# A minibinder against Paenibacillus signal peptidase I

The binder covered a loop-rich surface of signal peptidase I from Paenibacillus, where hydrophobic side chains lay among polar and charged ones. The 78-residue minibinder met this surface with its first helix and a small sheet. All structures and binding effects described here were computed, and none was measured.

Target sequence (possibly one domain of the protein): MEYLFALLLAFSGMYLDHNKPFVVEGPSMEPTMHPKDRLSVDTTYYTNHAIERGDLIVFRATKDKIFVKRVIGLPGEKVKVEGDYVYINNKKLSEPYLQPALEEAARKGVPYNVRNYSEHAVPEGSVFVLGDNRSNSMDSRDIGFIRQEQIIGRVKQPVMQAAGTGL

Starting binder: MFSEEDIDALLEIKEEAFKNYNESVGVNISEDGEVTLSIHNPDTGSIKEIPFSVKGETAEEKAEKIIAALREYLKSKQ

This is the structural model for those sequences.
């Protein structure tokens, strides 16, 4: 009786929603995410899935700071950032999520990114991350590689824009 | 290369530059370890690169000098 009741309570706890809400506070993921956007983060996703290039992740950057960035470099890959482009193992990465912003910068005759990163190999157990707002992001170019233990979860798409912003 | 305290300082600097001056500030470090402060206004296309000599013997000393140089840049904007 009591054992069966305790088992049912443990079962119910196992099925609790693992999605955690976050609110975007900075511009580093523009144009993909804007300040005040609401994120739904799957905190158990990587228990059963590998980290994939292009994933949007939320992670502990410091004990007090939580960042959202895009996974760019995977374990064992060589990553270089040179001008507006990223190179993985010396091949230019296709980044369609930046294309409208890159086209706008080109129309204005200005670079989209001025923050370079010399070629480094991504360690095992880590990823290299970038903000989509390439010149206005604190990311792996500043804070180094992100260990898997720092990752809180995967952002579920699509992101929700903040209500009442008049977007 | 940056400690948690250094990351907090850099974040504050970047947020201040963007909020007050619409500038994206950062650091380019060459393969030789030489430092250039990068300042970019994405609306006007203005780019400023400020080279400076880092004389620190440790990563911590270099980080302190980088942060101090960025703070001096922001102070000069006032």
């Amino acid at each position: 009786m009591e054992y069966l009741f305790a088992l049912l309570l443990a079962f119910s706890g196992m099925y609790l929603d693992h999605n955690k809400p976050f609110v975007v506070e900075g511009p580093s993921m523009e144009p993909t995410m804007h300040p005040k956007d609401r994120l739904s983060v799957d905190t158990t996703y990587y228990t059963n899935h590998a980290i994939e290039r292009g994933d949007l992740i939320v992670f502990r950057a410091t004990k007090d700071k939580i960042f959202v960035k895009r996974v760019i470099g995977l374990p064992g890959e060589k990553v270089k950032v040179e001008g507006d482009y990223v190179y993985i193992n010396n091949k230019k990465l296709s980044e369609p999520y930046l294309q409208p912003a890159l086209e706008e910068a080109a129309r204005k005759g200005v670079p989209y990114n001025v923050r370079n990163y010399s070629e480094h190999a991504v360690p095992e157990g880590s990823v290299f991350v970038l903000g989509d707002n390439r010149s206005n992001s604190m990311d792996s170019r500043d804070i180094g590689f992100i260990r898997q233990e720092q990752i809180i979860g995967r952002v579920k798409q699509p992101v929700m824009q903040a209500a009442g912003t008049g977007l | 290369m940056f400690s948690e305290e250094d990351i907090d300082a850099l974040l504050e600097i970047k947020e201040e530059a963007f909020k007050n001056y619409n500038e994206s500030v950062g650091v380019n470090i060459s393969e030789d370890g030489e430092v250039t402060l990068s300042i970019h206004n994405p609306d006007t296309g203005s780019i400023k690169e400020i080279p400076f000599s880092v004389k620190g013997e440790t990563a911590e000393e270099k980080a302190e000098k980088i942060i101090a140089a960025l703070r001096e840049y922001l102070k000069s904007k006032q």

Each mutant was compared with the parent, meaning the best design up to that point. Edits always refer to the binder.

## The sheet and the target's Pro111–Asn116 loop

N28L replaced a first-strand asparagine that hydrogen-bonded to the backbone of the target's Val114 and Asn116. Predicted affinity was far lower, and the mutant could not be placed on the target with confidence. Leucine has a similar size but no amide, so it probably left those backbone groups without a partner.

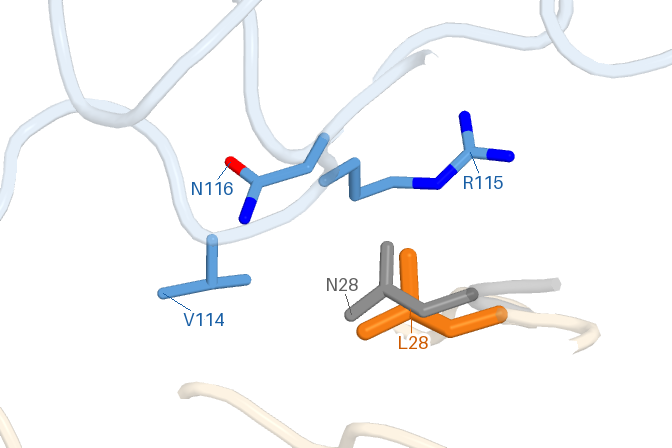
N28L beside target Val114, Arg115 and Asn116, with the old side chain in gray, the new one in orange and target residues in blue. Only one of the repeated predictions is pictured each time, with dashes for its possible hydrogen bonds; some don't hold up in repeat predictions, and the text doesn't count them.

On the third strand, I47K changed an isoleucine that rested against the target's Pro111 and Val114. This left predicted affinity about the same. Lysine lost Pro111 but still met Val114, perhaps through the hydrocarbon part of its side chain. The parent kept Ile47.

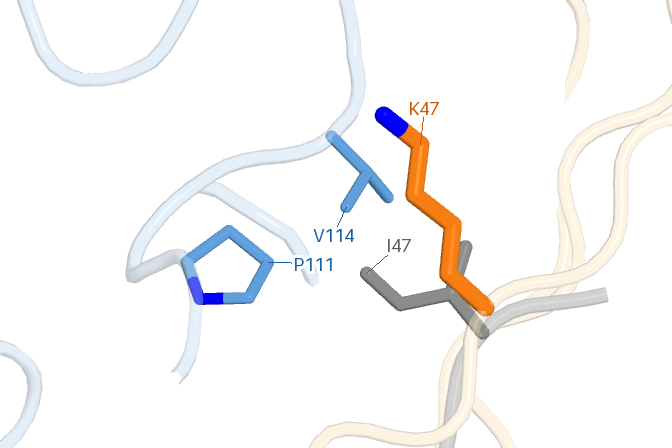
I47K with target Pro111 and Val114.

V27P altered a first-strand valine that only grazed the target's Arg115. Predicted affinity hardly moved. The backbone at Pro27 formed a hydrogen bond to Arg115, which apparently was not enough to help, and the edit was dropped.

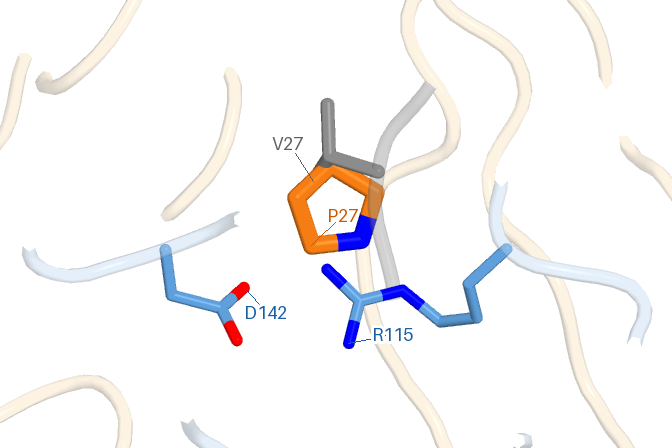
V27P with target Arg115 and Asp142.

## The first helix and the binder's loops

One mutant combined F2K, K14Y and F18L. In the parent, Phe2 lay against the target's Asp142, Lys14 touched Met138 near the like charge of Arg115, and Phe18 contacted Pro27 and Asn136. Predicted affinity fell steeply, and no reliable bound arrangement emerged. Losing aromatic surface at both ends of this binding face may have contributed, but the effect could not be assigned to any one edit.

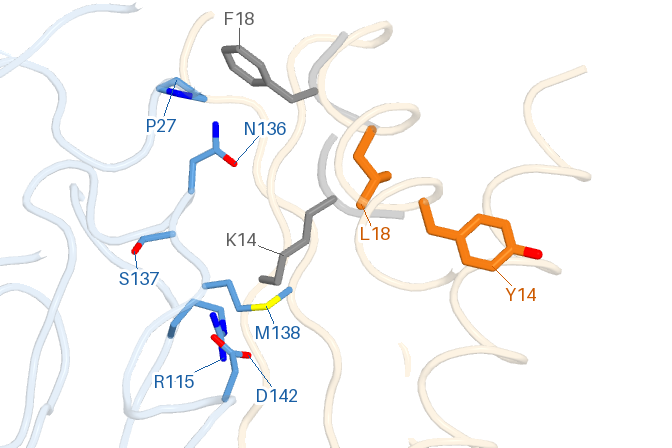
K14Y and F18L, laid onto the parent's pose, with target Pro27, Arg115, Asn136, Met138 and Asp142.

E31K reversed the charge of a loop residue that brushed the target's Ser118. The mutant matched the parent in predicted affinity and was not kept. Lys31 settled against Ser118, while elsewhere the binder's Asp8 gained a salt bridge to target Lys65 and its Phe18 lost contact with Asn136. Charge at this edge seemed to matter little.

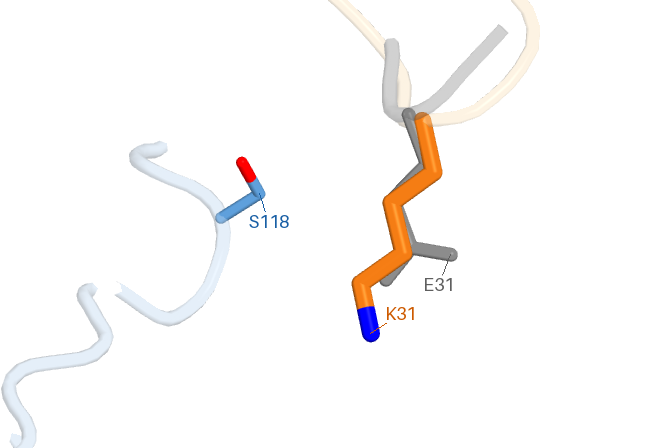
E31K next to target Ser118.

## The first strand

V27Y put a large aromatic residue in place of the valine that skimmed the target's Arg115. Predicted affinity was higher, and this mutant became the parent. Tyr27 made a backbone hydrogen bond to Arg115, and it also lay against target Asp142 and hydrogen-bonded to it. Proline had made the backbone bond without benefit, so reaching Asp142 was the likelier source of the gain. It came even though the binder's His40 lost its hydrogen bond and packing with Ser135.

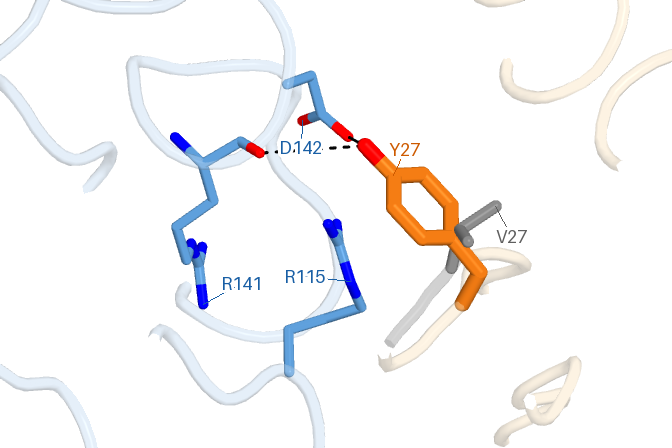
V27Y with target Arg115, Arg141 and Asp142.

S24H enlarged a serine that touched the target's Asn136. There was no appreciable change in predicted affinity. Histidine contacted both Ser135 and Asn136, but the extra surface seemed to add little in this parent, and Ser24 stayed.

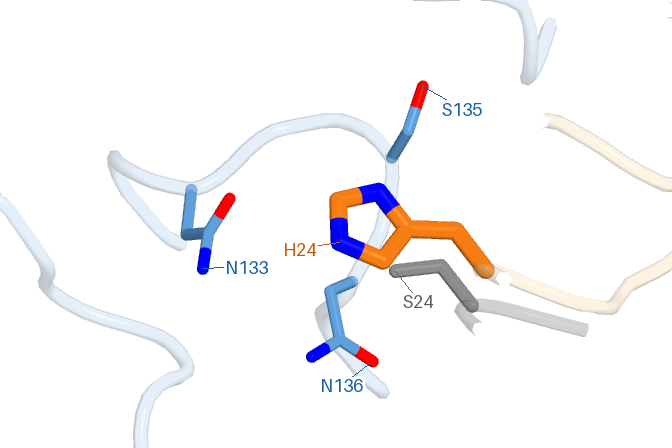
S24H with target Asn133, Ser135 and Asn136.

## Along the first helix

E4D shortened a glutamate that leaned on the target's Thr62 and hydrogen-bonded to the backbone of Lys63. Predicted affinity held steady. Aspartate preserved both interactions, suggesting that either acid could reach, and the parent retained Glu4.

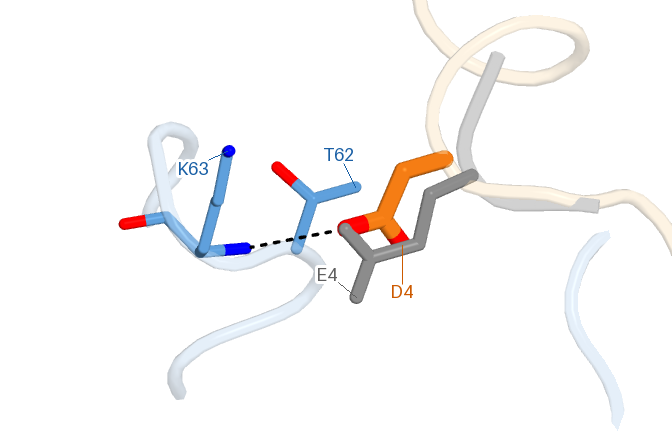
E4D with target Thr62 and Lys63.

E15L changed a helix residue that had no consistent contact with the target. The mutant had lower predicted affinity and was discarded. Leucine found no consistent partner either, so the contacts did not explain the loss.

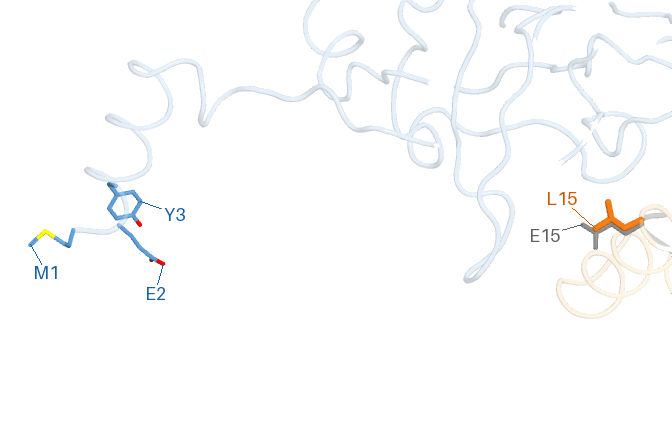
E15L with target Met1, Glu2 and Tyr3.

## Across the sheet

On the second strand, S38N replaced a serine at the fringe of the target's Val114. Predicted affinity was essentially unchanged. Asn38 sat more closely against Val114, and the binder's Asn28 gained contact with Arg115 and Asn116. The snugger fit apparently offered little, and the edit was not carried forward.

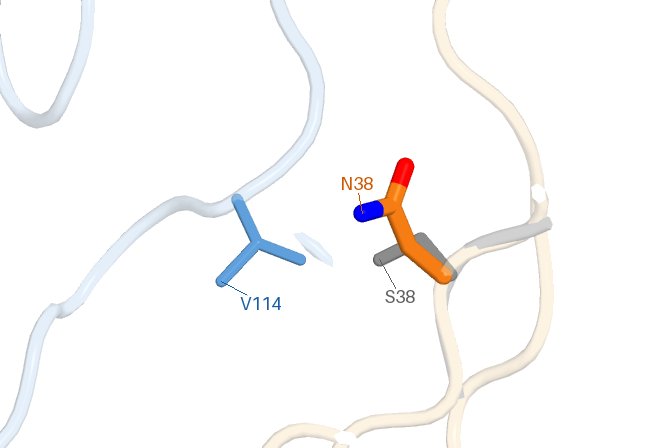
S38N beside target Val114.

Y27K exchanged the tyrosine that engaged the target's Arg115 and Asp142 for a lysine. The result was far lower predicted affinity, with no dependable placement of the binder. Lysine might have paired with Asp142, but it also brought positive charge toward Arg115 and Arg141. Since valine and proline had both been tolerated here, repulsion was a more plausible cause than loss of the ring alone.

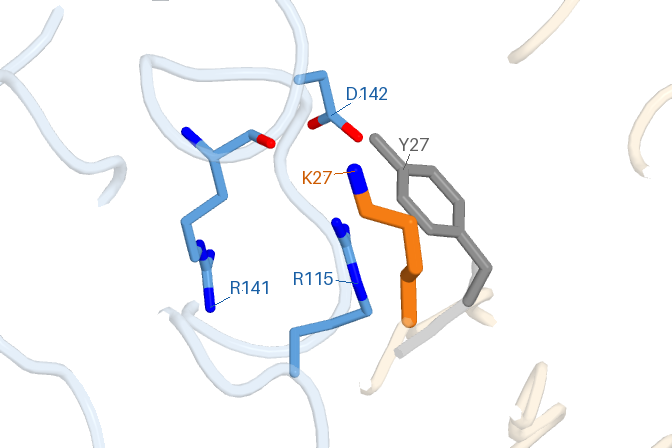
Y27K, laid onto the parent's pose, with target Arg115, Arg141 and Asp142.

I47L shifted the branch point of the side chain lying over the target's Pro111 and Val114. Predicted affinity stayed level with the parent's, and Ile47 remained. Like lysine, leucine kept Val114 and gave up Pro111, so the proline contact appeared dispensable from this position.

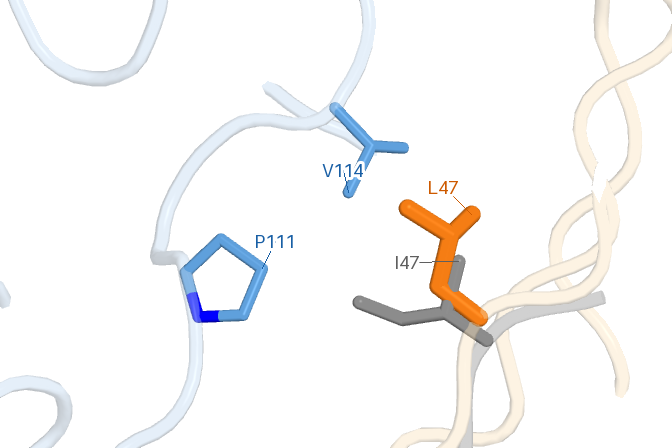
I47L with target Pro111 and Val114.

H40F replaced a second-strand histidine that by then made only glancing contact with the target's Pro111, Val114 and Ser135. Predicted affinity rose, and the mutant became the new parent. Phenylalanine fitted closely against the same residues. With the histidine's hydrogen bond already gone, a larger nonpolar ring probably suited the proline and valine at little cost.

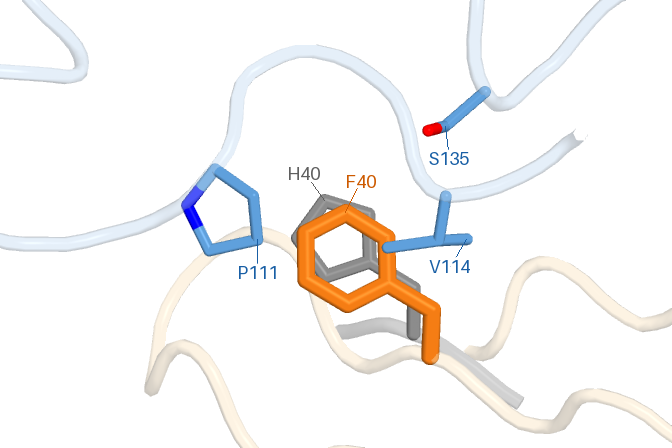
H40F with target Pro111, Val114 and Ser135.

## The helix face and the target's Ser135–Ile143 stretch

I7V trimmed a helix residue that nestled against the target's Thr62 and Ile143. Predicted affinity was neither clearly higher nor lower, so Ile7 stayed. Valine kept Thr62 but no longer reached Ile143, while the binder's Tyr27 regained close contact with Asp142, which had loosened in the parent. A slightly smaller hydrophobic residue seemed sufficient here.

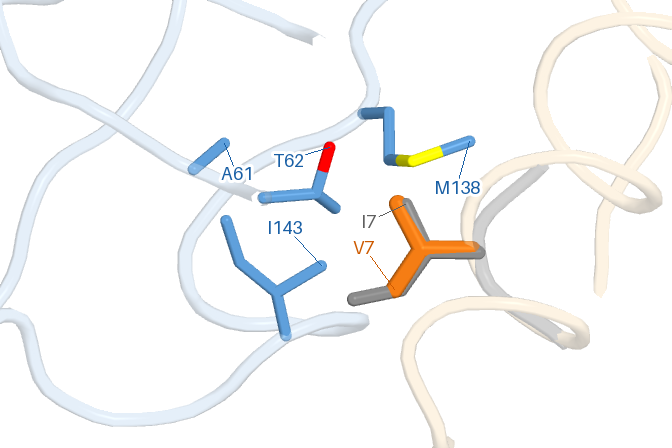
I7V with target Ala61, Thr62, Met138 and Ile143.

S24H was tried again, now in the parent carrying Phe40, where Ser24 only brushed the target's Ser135 and Asn136. Predicted affinity was far higher, and the edit was carried forward. His24 lay against both residues and this time hydrogen-bonded to Ser135, while the binder's Tyr27 closed against Asp142. The two S24H mutants differed only at position 40, so the benefit appeared to depend on that residue. Phenylalanine, which cannot hydrogen-bond through its side chain, may have left Ser135 better placed to pair with His24.

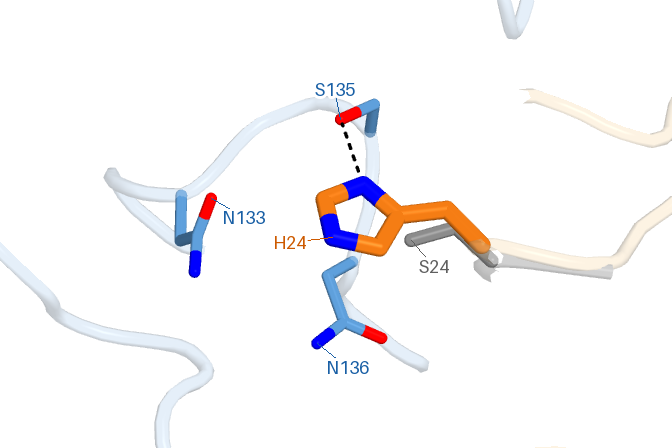
S24H with target Asn133, Ser135 and Asn136.

D8T, L10Y and F18L were made together in the first helix. In the parent, Asp8 formed a salt bridge with the target's Lys65, Leu10 touched Met138, and Phe18 rested on target Pro27. This mutant had higher predicted affinity and became the parent.

Tyr10 kept Met138 and extended to Asp142, adding both packing and a hydrogen bond. Thr8 had only slight contact with Lys65, as did Leu18 with Pro27 and Asn136. Elsewhere, the binder's Phe2 gained contact with Met138 and its Glu4 with Lys63, while its Lys14 lost Met138. The tyrosine was a plausible source of the gain, but no mutant isolated it. F18L, which had also been in the earlier triple mutant, was evidently tolerable in this combination.

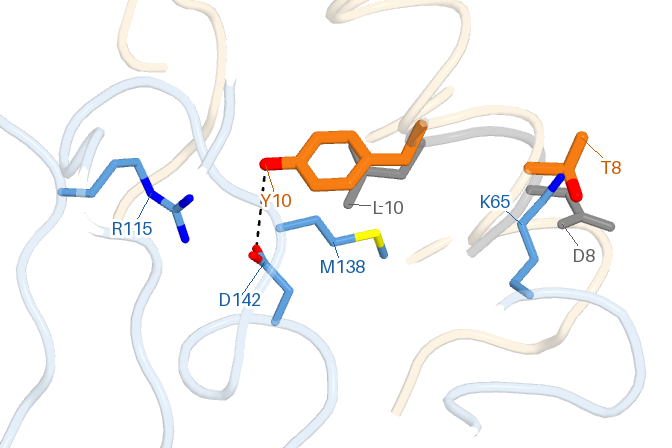
L10Y and D8T with target Lys65, Arg115, Met138 and Asp142.

## The resulting interface

The best design overall carried D8T, L10Y, F18L, S24H, V27Y and H40F. Its predicted affinity was far higher than that of the starting binder, and its interface was modelled with confidence.

Final binder: MFSEEDITAYLEIKEEALKNYNEHVGYNISEDGEVTLSIFNPDTGSIKEIPFSVKGETAEEKAEKIIAALREYLKSKQ

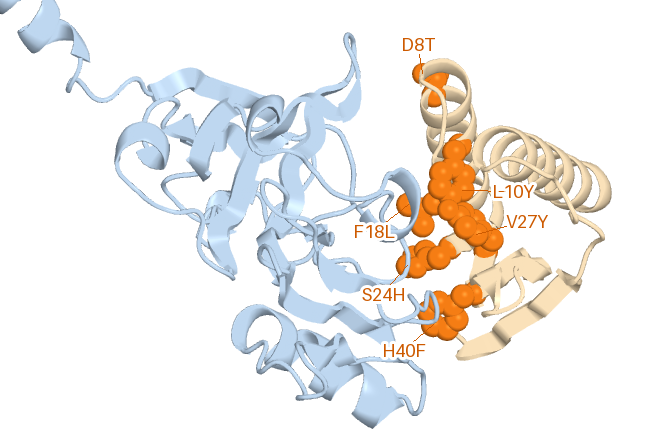
The whole final complex, with the target in pale blue, the binder in pale orange and side chains that differ from the start as orange spheres.

## What the predictions favored

On the binder's sheet, the predictions favored an amide at position 28 to hydrogen-bond with the target backbone at Val114 and Asn116. They also favored tyrosine at 27 to bridge Arg115 and Asp142, and phenylalanine at 40 to cover Pro111, Val114 and Ser135. Histidine at 24 helped greatly when it hydrogen-bonded to Ser135, which was seen only alongside Phe40.

At the helix and the loop before it, the best model used the binder's Phe2, Ile7 and Leu11 to cover the patch around the target's Met138, Ile143 and Phe67, although Leu11 was never varied. Tyr10 gave target Asp142 another hydrogen-bonding partner, but was tested only with other edits. Positions 4, 7, 31, 38 and 47 accepted the replacements tried without a predicted gain.

The predictions argued against leucine in place of Asn28, lysine at position 27 near the target's arginines, and the combination of F2K, K14Y and F18L. They also disfavored leucine at 15, even though that position made no steady contact with the target.